User: How can a binder cover exposed hydrophobic side chains on a set of strands while accommodating the arginines, lysines and glutamate around them? That is the problem at this site on a PaaI family thioesterase from a Rhodospirillaceae bacterium.

The target: MSPINAPDQEKHQLNGFMHNIGGRLTKWEPDHAVIELDVAELHRNGIGVVHGGVMASLIDTVGARAGVFCSVAGNIRQAMTISMNVNLVGNIKEGALIAEARVRKAGKTIFVSSCDVHDQDGNLLATGEVVGRYGRGSHLPQGIPAPESSPSGKQS

The starting helical minibinder: SAEAEERAYQALLREYMSLFRLMQALEEAGGERGMTPEMREFMERMFDIMEDMLDPMWERREERAAQQ

In silico complex, binder last:
């Protein structure tokens, strides 16, 4: 699947924790990101609904991603979440989680994203706010050059 | 002290978020009842000041954590 508005899909796709639990970046443009996740058994808590930690992780990740859209191919932007709040207002047992974030304020070193998570039918499950702190050079839309990459994940 | 700086950092971050939420509310009000140019200029200055204070506090927090 082609990346949405991303100049270098390999360097900008989710990796690590969020990738391993099934999160997929499905929209990424200036000040806006969407991550989708299909619910599976690993996401459920002991009563069979999606764990609140999954909602919080989606908000953390999508909120930070919204602030670091990189406009230059081959470059990256990075941020750390330094604070967030999460309100859990609904839940589901099956289906999909659709996390969406938009940057509402961007300063020189920090930004604030508003975030929500819906299910596939549009029911609100969670809301939150993420405060991100830009890494070096990442407050600029062009970012900084990415390290030279080897396509290590390329089917070898 | 590190404890006092940490309390100041957390308080300042809370006030930054309070100002952000006020800005959001005024933007939502919109039109003639929304944010005046003078208030916008003031809020932007306050954001800049708070950010300039937060940034070195964060760096010192990171330095302390790295020595663990």
């Amino acid at each position: 699947m082609s990346p949405i508005n991303a100049p270098d899909q390999e360097k900008h796709q989710l990796n690590g924790f969020m990738h391993n639990i099934g999160g997929r970046l499905t929209k990424w443009e200036p000040d806006h990101a969407v991550i989708e996740l299909d619910v599976a058994e690993l996401h459920r808590n002991g009563i069979g609904v999606v764990h609140g930690g999954v909602m919080a992780s989606l908000i953390d990740t999508v909120g930070a991603r919204a602030g670091v859209f990189c406009s230059v191919a081959g470059n990256i932007r990075q941020a750390m979440t330094i604070s967030m709040n999460v309100n859990l207002v609904g839940n589901i047992k099956e289906g999909a989680l659709i996390a969406e974030a938009r940057v509402r304020k961007a300063g020189k070193t920090i930004f604030v994203s508003s975030c929500d998570v819906h299910d596939q039918d549009g029911n609100l499950l969670a809301t939150g706010e993420v405060v991100g702190r830009y890494g070096r050079g990442s407050h600029l839309p062009q970012g900084i050059p990415a390290p030279e990459s080897s396509p290590s994940g390329k089917q070898s | 002290s590190a404890e006092a700086e940490e309390r100041a950092y957390q308080a300042l971050l809370r006030e930054y978020m309070s100002l952000f939420r006020l800005m959001q509310a005024l933007e939502e009000a919109g039109g003639e009842r929304g944010m005046t140019p003078e208030m916008r200029e003031f809020m932007e200055r306050m954001f800049d000041i708070m950010e300039d204070m937060l940034d070195p506090m964060w760096e010192r927090r990171e330095e302390r954590a790295a020595q663990q």

Model: Every structure and binding effect described here is a computed prediction, not a measurement. On the binder's first helix, Tyr16, Met17 and Phe20 cover a target patch including Ile110, Val112 and Val131. On the second, Glu51 hydrogen-bonds to the backbone of target Lys108, Thr109 and Ile110. Salt bridges flank these contacts.

User: The first trial gives the binder alanine in place of Leu13, tyrosine in place of Phe20 and valine in place of Glu51. What happens?

Model: It ranks far worse than the start, with no reliable pose. Valine's side chain cannot accept hydrogen bonds as Glu51 does, a plausible cause, though the mutations are not separated.

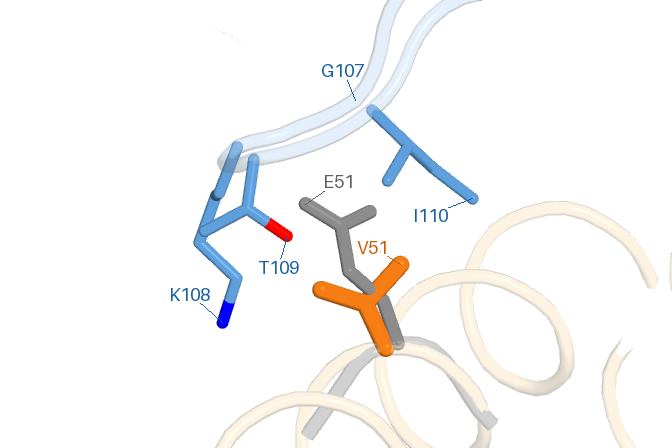
Valine in place of Glu51, overlaid on the earlier pose by target Gly107 to Ile110, with the old side chain gray, the new orange and the target blue. In every panel, a dashed line is a polar contact in that particular model; the text counts only contacts that most of the models share.

User: What about glutamate in place of Tyr16, phenylalanine in place of Arg21, and arginine in place of both Met23 and Glu51?

Model: Predicted affinity decreases sharply, and the binder's placement is uncertain. Possible costs include removing Tyr16's ring from target Ile110, losing Arg21's salt bridge to target Glu129 and reversing Glu51's charge.

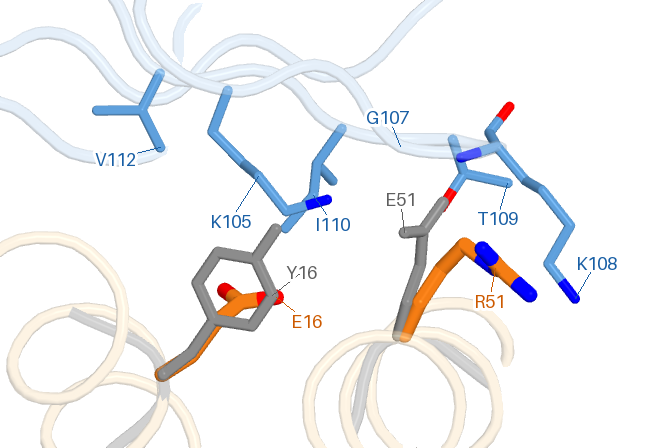
Arginine in place of Glu51 and glutamate in place of Tyr16, overlaid on the earlier pose near target Lys108 and Ile110.

User: And methionine in place of both Phe20 and Trp58, tyrosine in place of Met23 and glycine in place of Arg33?

Model: This is a poorer predicted binder. Met20 keeps Phe20's contacts with target Lys105 and Val112 but misses Arg104, so a ring may cover this area better. Met58 trades target Met80 and Ile82 for Ile110. Neither Tyr23 nor Gly33 engages the target.

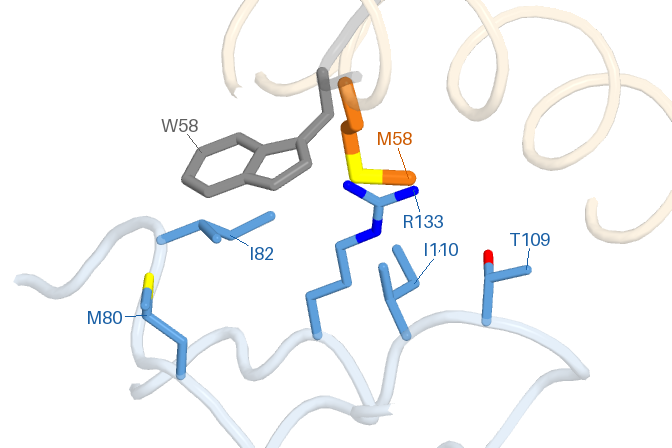
Methionine in place of Trp58, with target Met80, Ile82, Ile110 and Arg133.

User: Next come leucine in place of Phe20, tyrosine in place of both Glu44 and Leu54, and lysine in place of Glu51.

Model: They are predicted to weaken binding greatly, leaving no dependable pose. Glu44's salt bridge to target Lys105 is no longer possible, and Lys51 would probably face backbone NH groups with a donor where an acceptor fits.

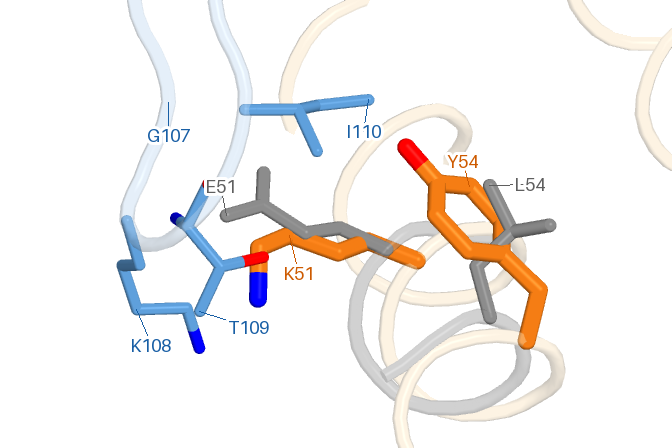
Lysine in place of Glu51 and tyrosine in place of Leu54, overlaid on the earlier pose beside target Gly107 to Ile110.

User: How about alanine in place of Glu44, tyrosine in place of Phe47 and asparagine in place of Asp52?

Model: The variant ranks worse. Tyr47 still rests against target Lys105, but Ala44 loses the salt bridge there, and Asn52 offers target Lys108 a hydrogen bond instead of an opposite charge. Removing acids beside these lysines may be the cost.

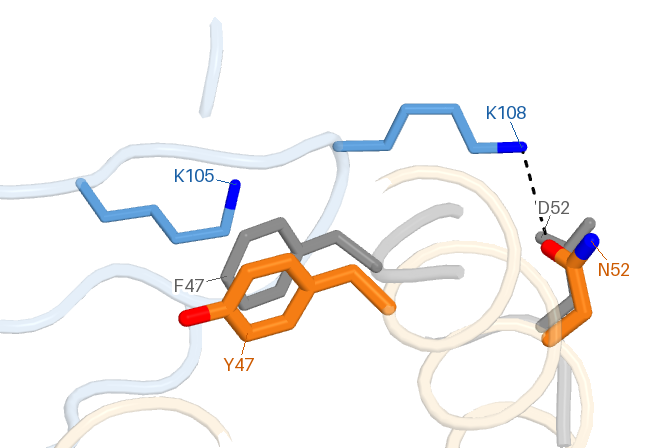
Tyrosine in place of Phe47 and asparagine in place of Asp52, with target Lys105 and Lys108.

User: Suppose it has leucine in place of Tyr16, tryptophan in place of Phe20 and valine in place of Glu51?

Model: Predicted affinity falls steeply, and no convincing pose emerges. Both aromatic contacts on the first helix change while Glu51's carboxylate disappears, so the cause is unresolved.

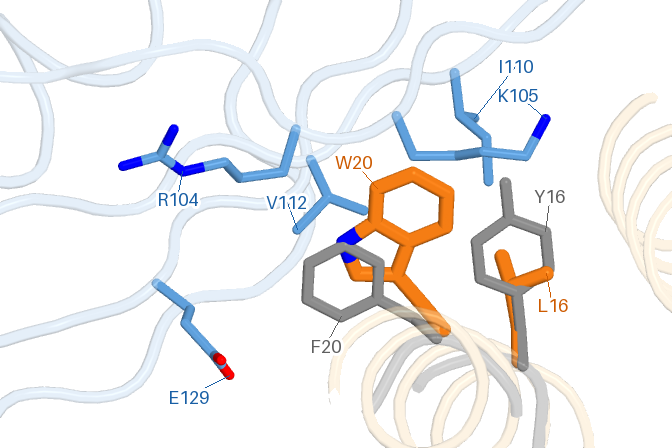
Tryptophan in place of Phe20 and leucine in place of Tyr16, overlaid on the earlier pose near target Arg104, Ile110 and Val112.

User: What of leucine in place of Phe20, methionine in place of Phe47 and tyrosine in place of Glu51?

Model: The result is a poorer predicted binder. Tyr51 hydrogen-bonds to the backbone of target Gly107 and Ile110, but the binder shifts. Leu20 and Met47 leave target Lys105, and Arg21 loses target Glu129. Tyrosine seems an imperfect substitute for the carboxylate.

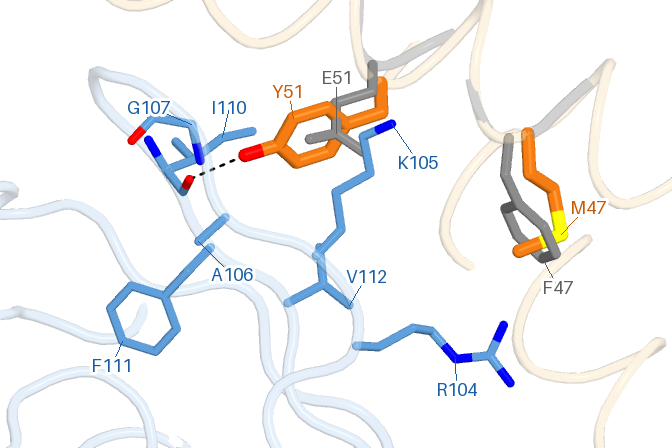
Tyrosine in place of Glu51 and methionine in place of Phe47, with the old binder overlaid on the new pose near target Lys105, Gly107 and Ile110.

User: And glutamate in place of Met17, leucine in place of Phe20 and valine in place of Leu54?

Model: This ranks far worse, without a trustworthy pose. Met17 lies against target Val112, Val131 and Glu129, so glutamate would presumably bury a charge beside a like charge.

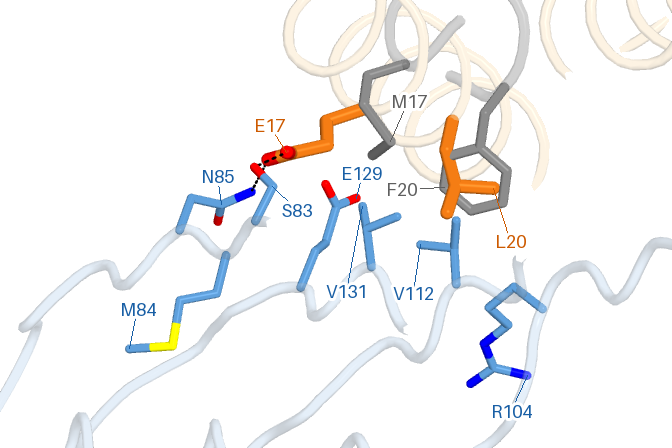
Glutamate in place of Met17 and leucine in place of Phe20, near target Val112, Glu129 and Val131.

User: What follows from phenylalanine in place of both Leu13 and Tyr16, with isoleucine in place of Met17?

Model: A much poorer predicted binder, with no settled placement. All the replacements are hydrophobic, so shape may matter: branched isoleucine lacks methionine's flexible reach across target Val112 and Val131.

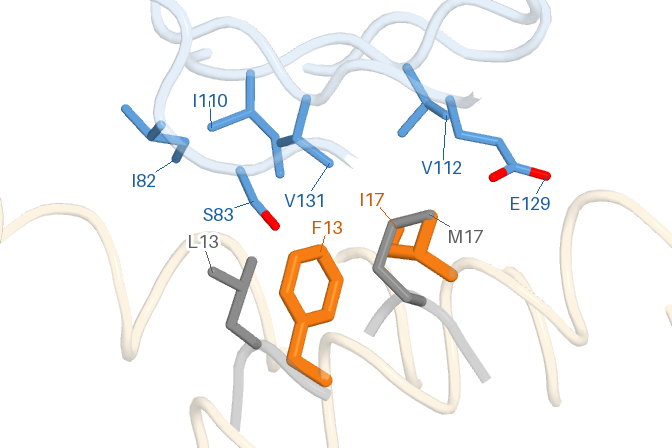
Isoleucine in place of Met17 and phenylalanine in place of Leu13, near target Ile82, Val112 and Val131.

User: How about glutamate in place of both Gln24 and Met53, arginine in place of Glu28 and threonine in place of Asp55?

Model: Predicted affinity increases, and this becomes the current lead. Gln24 only brushes target Arg104, whereas Glu24 forms a salt bridge with it. Thr55 hydrogen-bonds to target Thr109, while Arg28 and Glu53 make no lasting contact. The new pairings may outweigh the lost salt bridges from Asp55 and Glu59 to target Arg133.

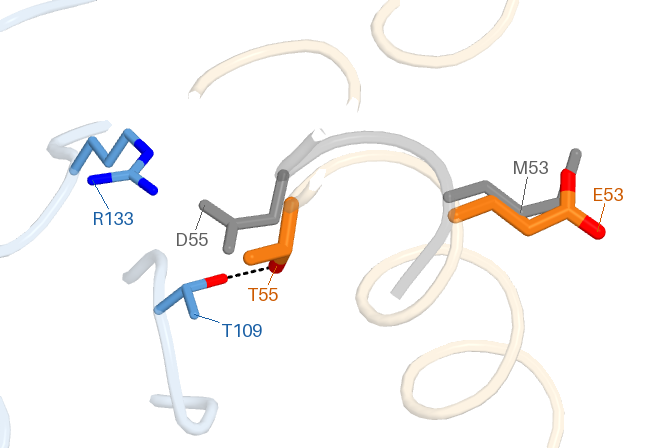
Threonine in place of Asp55 and glutamate in place of Met53, with target Thr109 and Arg133.

User: On that lead, what about methionine in place of Tyr16, phenylalanine in place of Glu51, alanine in place of Leu54 and glutamine in place of Glu62?

Model: It ranks far worse. Phe51 lies along the target from Lys105 to Val112 but makes none of Glu51's hydrogen bonds. The binder shifts, with Met16 off target Ile110 and Met17 off Val112. Packing alone apparently cannot replace the polar anchor.

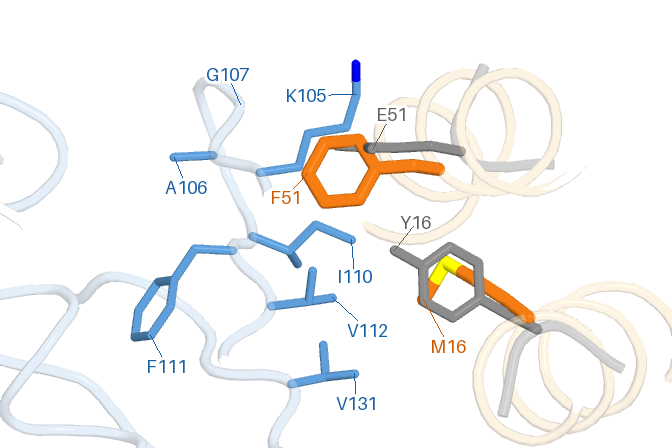
Phenylalanine in place of Glu51 and methionine in place of Tyr16, with the old binder overlaid on the new pose near target Gly107, Ile110 and Val112.

User: And isoleucine in place of Trp58, with alanine in place of both Glu62 and Glu63?

Model: These are predicted to strengthen binding and are carried into the current lead. Ile58 gives up tryptophan's contacts with target Met80 and Ile82, settling against Thr109 and Arg133. The alanines contribute little contact. Phe20 and Arg21 gain packing with target Glu129, though Asp52 loses its salt bridge and Glu51 its bond to the Thr109 side chain. The contacts do not clearly explain the gain.

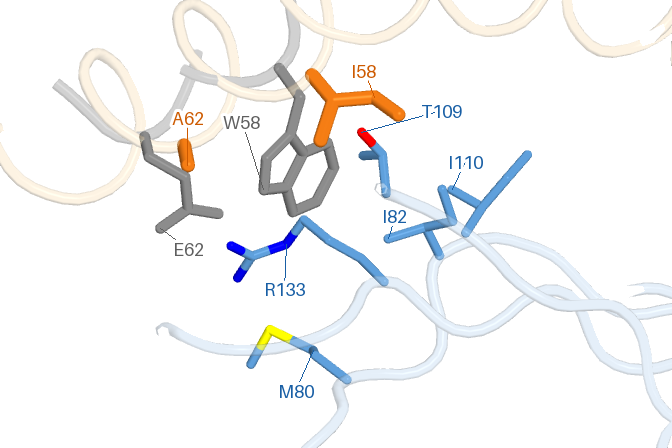
Isoleucine in place of Trp58 and alanine in place of Glu62, with target Ile82, Thr109 and Arg133.

User: What about tyrosine in place of Phe20, leucine in place of Phe47, serine in place of Leu54 and valine in place of Ile58?

Model: Predicted affinity decreases greatly, and the pose is undetermined. Both phenylalanines against target Lys105 are replaced and the second helix loses hydrophobic bulk, which may loosen the fit.

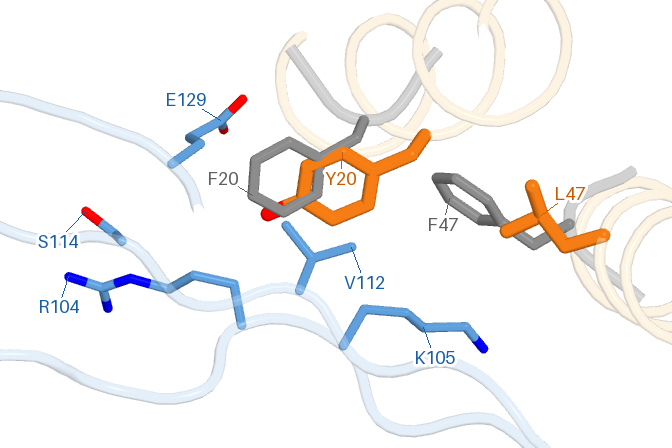
Tyrosine in place of Phe20 and leucine in place of Phe47, near target Arg104, Lys105 and Val112.

User: And phenylalanine in place of Leu13, glutamine in place of Tyr16, lysine in place of Arg21 and tyrosine in place of Phe47?

Model: This ranks worse than the current lead. Phe13 packs more firmly on target Ser83 and Val131, Lys21 keeps the salt bridge and Tyr47 stays on target Lys105. However, Gln16 only grazes target Ile110, and Met17 leaves Glu129 and Val131, suggesting poorer coverage of the central patch.

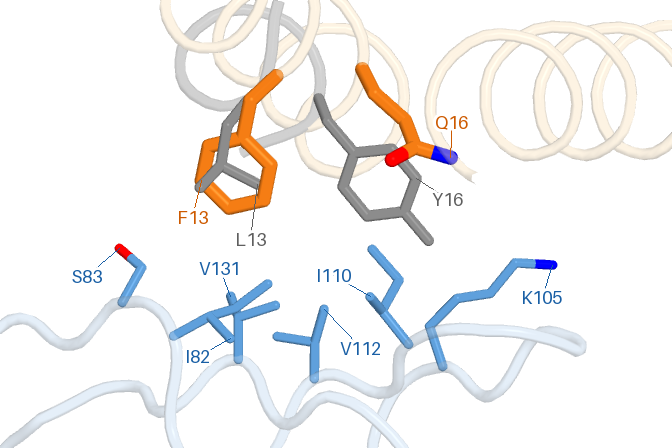
Phenylalanine in place of Leu13 and glutamine in place of Tyr16, with target Ser83, Ile110 and Val131.

User: How about glutamine in place of both Ser18 and Phe42, and alanine in place of Met23?

Model: Predicted affinity is essentially unchanged, so the current lead stays. Only Met23 touches the target, lightly, at Arg104 and Lys105, which probably explains the tolerance.

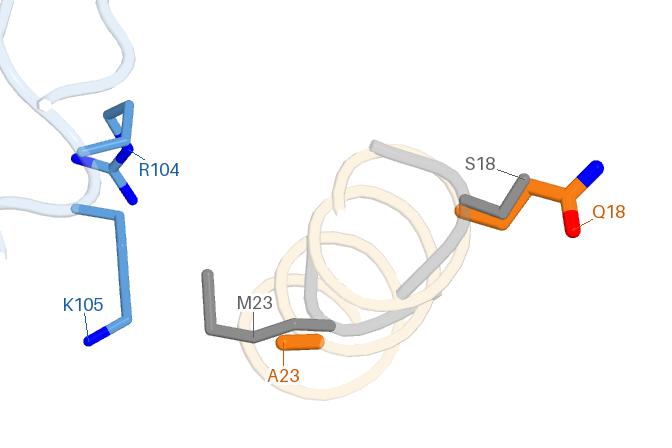
Alanine in place of Met23 and glutamine in place of Ser18, with target Arg104 and Lys105.

User: What about aspartate in place of both Tyr16 and Glu24, histidine in place of Met17 and tryptophan in place of Phe20?

Model: It is a far poorer predicted binder. His17 hydrogen-bonds to target Ser83 and Glu129 but leaves Val112, and Asp16 leaves Ile110. Trp20 keeps most of phenylalanine's contacts. Asp24 still pairs with target Arg104 but sits near the like-charged Glu129. The added hydrogen bonds seemingly cannot offset this repulsion and the lost hydrophobic cover.

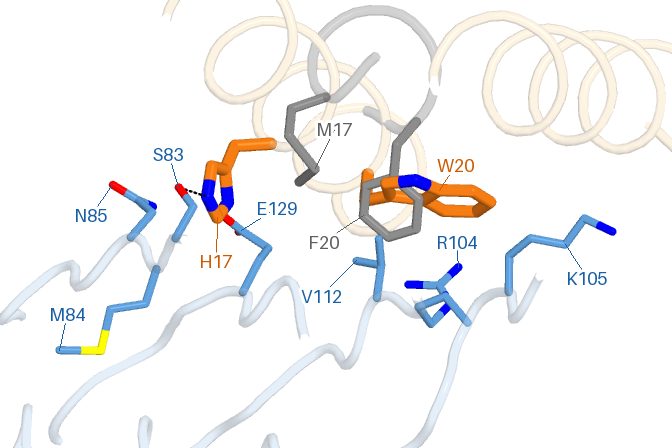
Histidine in place of Met17 and tryptophan in place of Phe20, with target Ser83, Arg104, Val112 and Glu129.

User: Which design comes out best?

Model: The one combining the tenth and twelfth trials: Glu24, Arg28, Glu53, Thr55, Ile58, Ala62 and Ala63. It ranks far better than the start, with a confidently predicted interface.

Its sequence: SAEAEERAYQALLREYMSLFRLMEALERAGGERGMTPEMREFMERMFDIMEDELTPMIERRAARAAQQ

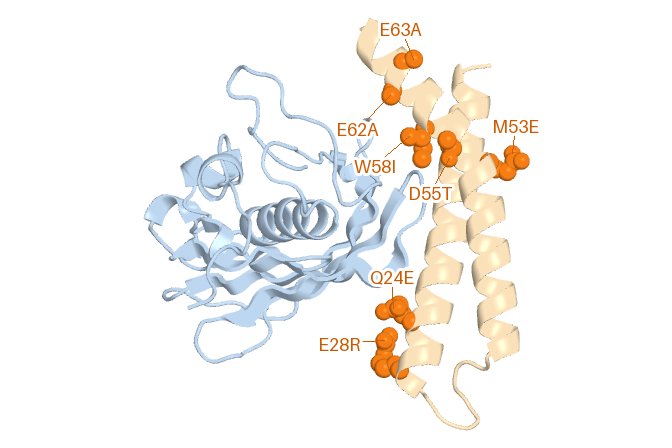
The final complex, with the target pale blue, the binder pale orange and side chains that differ from the start as orange spheres.

User: What does this target want from a binder?

Model: The predictions favor binder Tyr16, Met17 and Phe20 over target Ile110, Val112 and Val131, with Phe47 against Lys105 and Glu51's carboxylate facing the backbone from Lys108 to Ile110. At the edges, they favor binder Arg21 opposite target Glu129, Glu24 opposite Arg104, and compact Thr55 and Ile58 beside Thr109.

They disfavor polar replacements at binder positions 16 and 17, reshaping Phe20, and hydrophobic or positive side chains at 51. Because mutations always come in groups, these preferences are inferences from recurring patterns.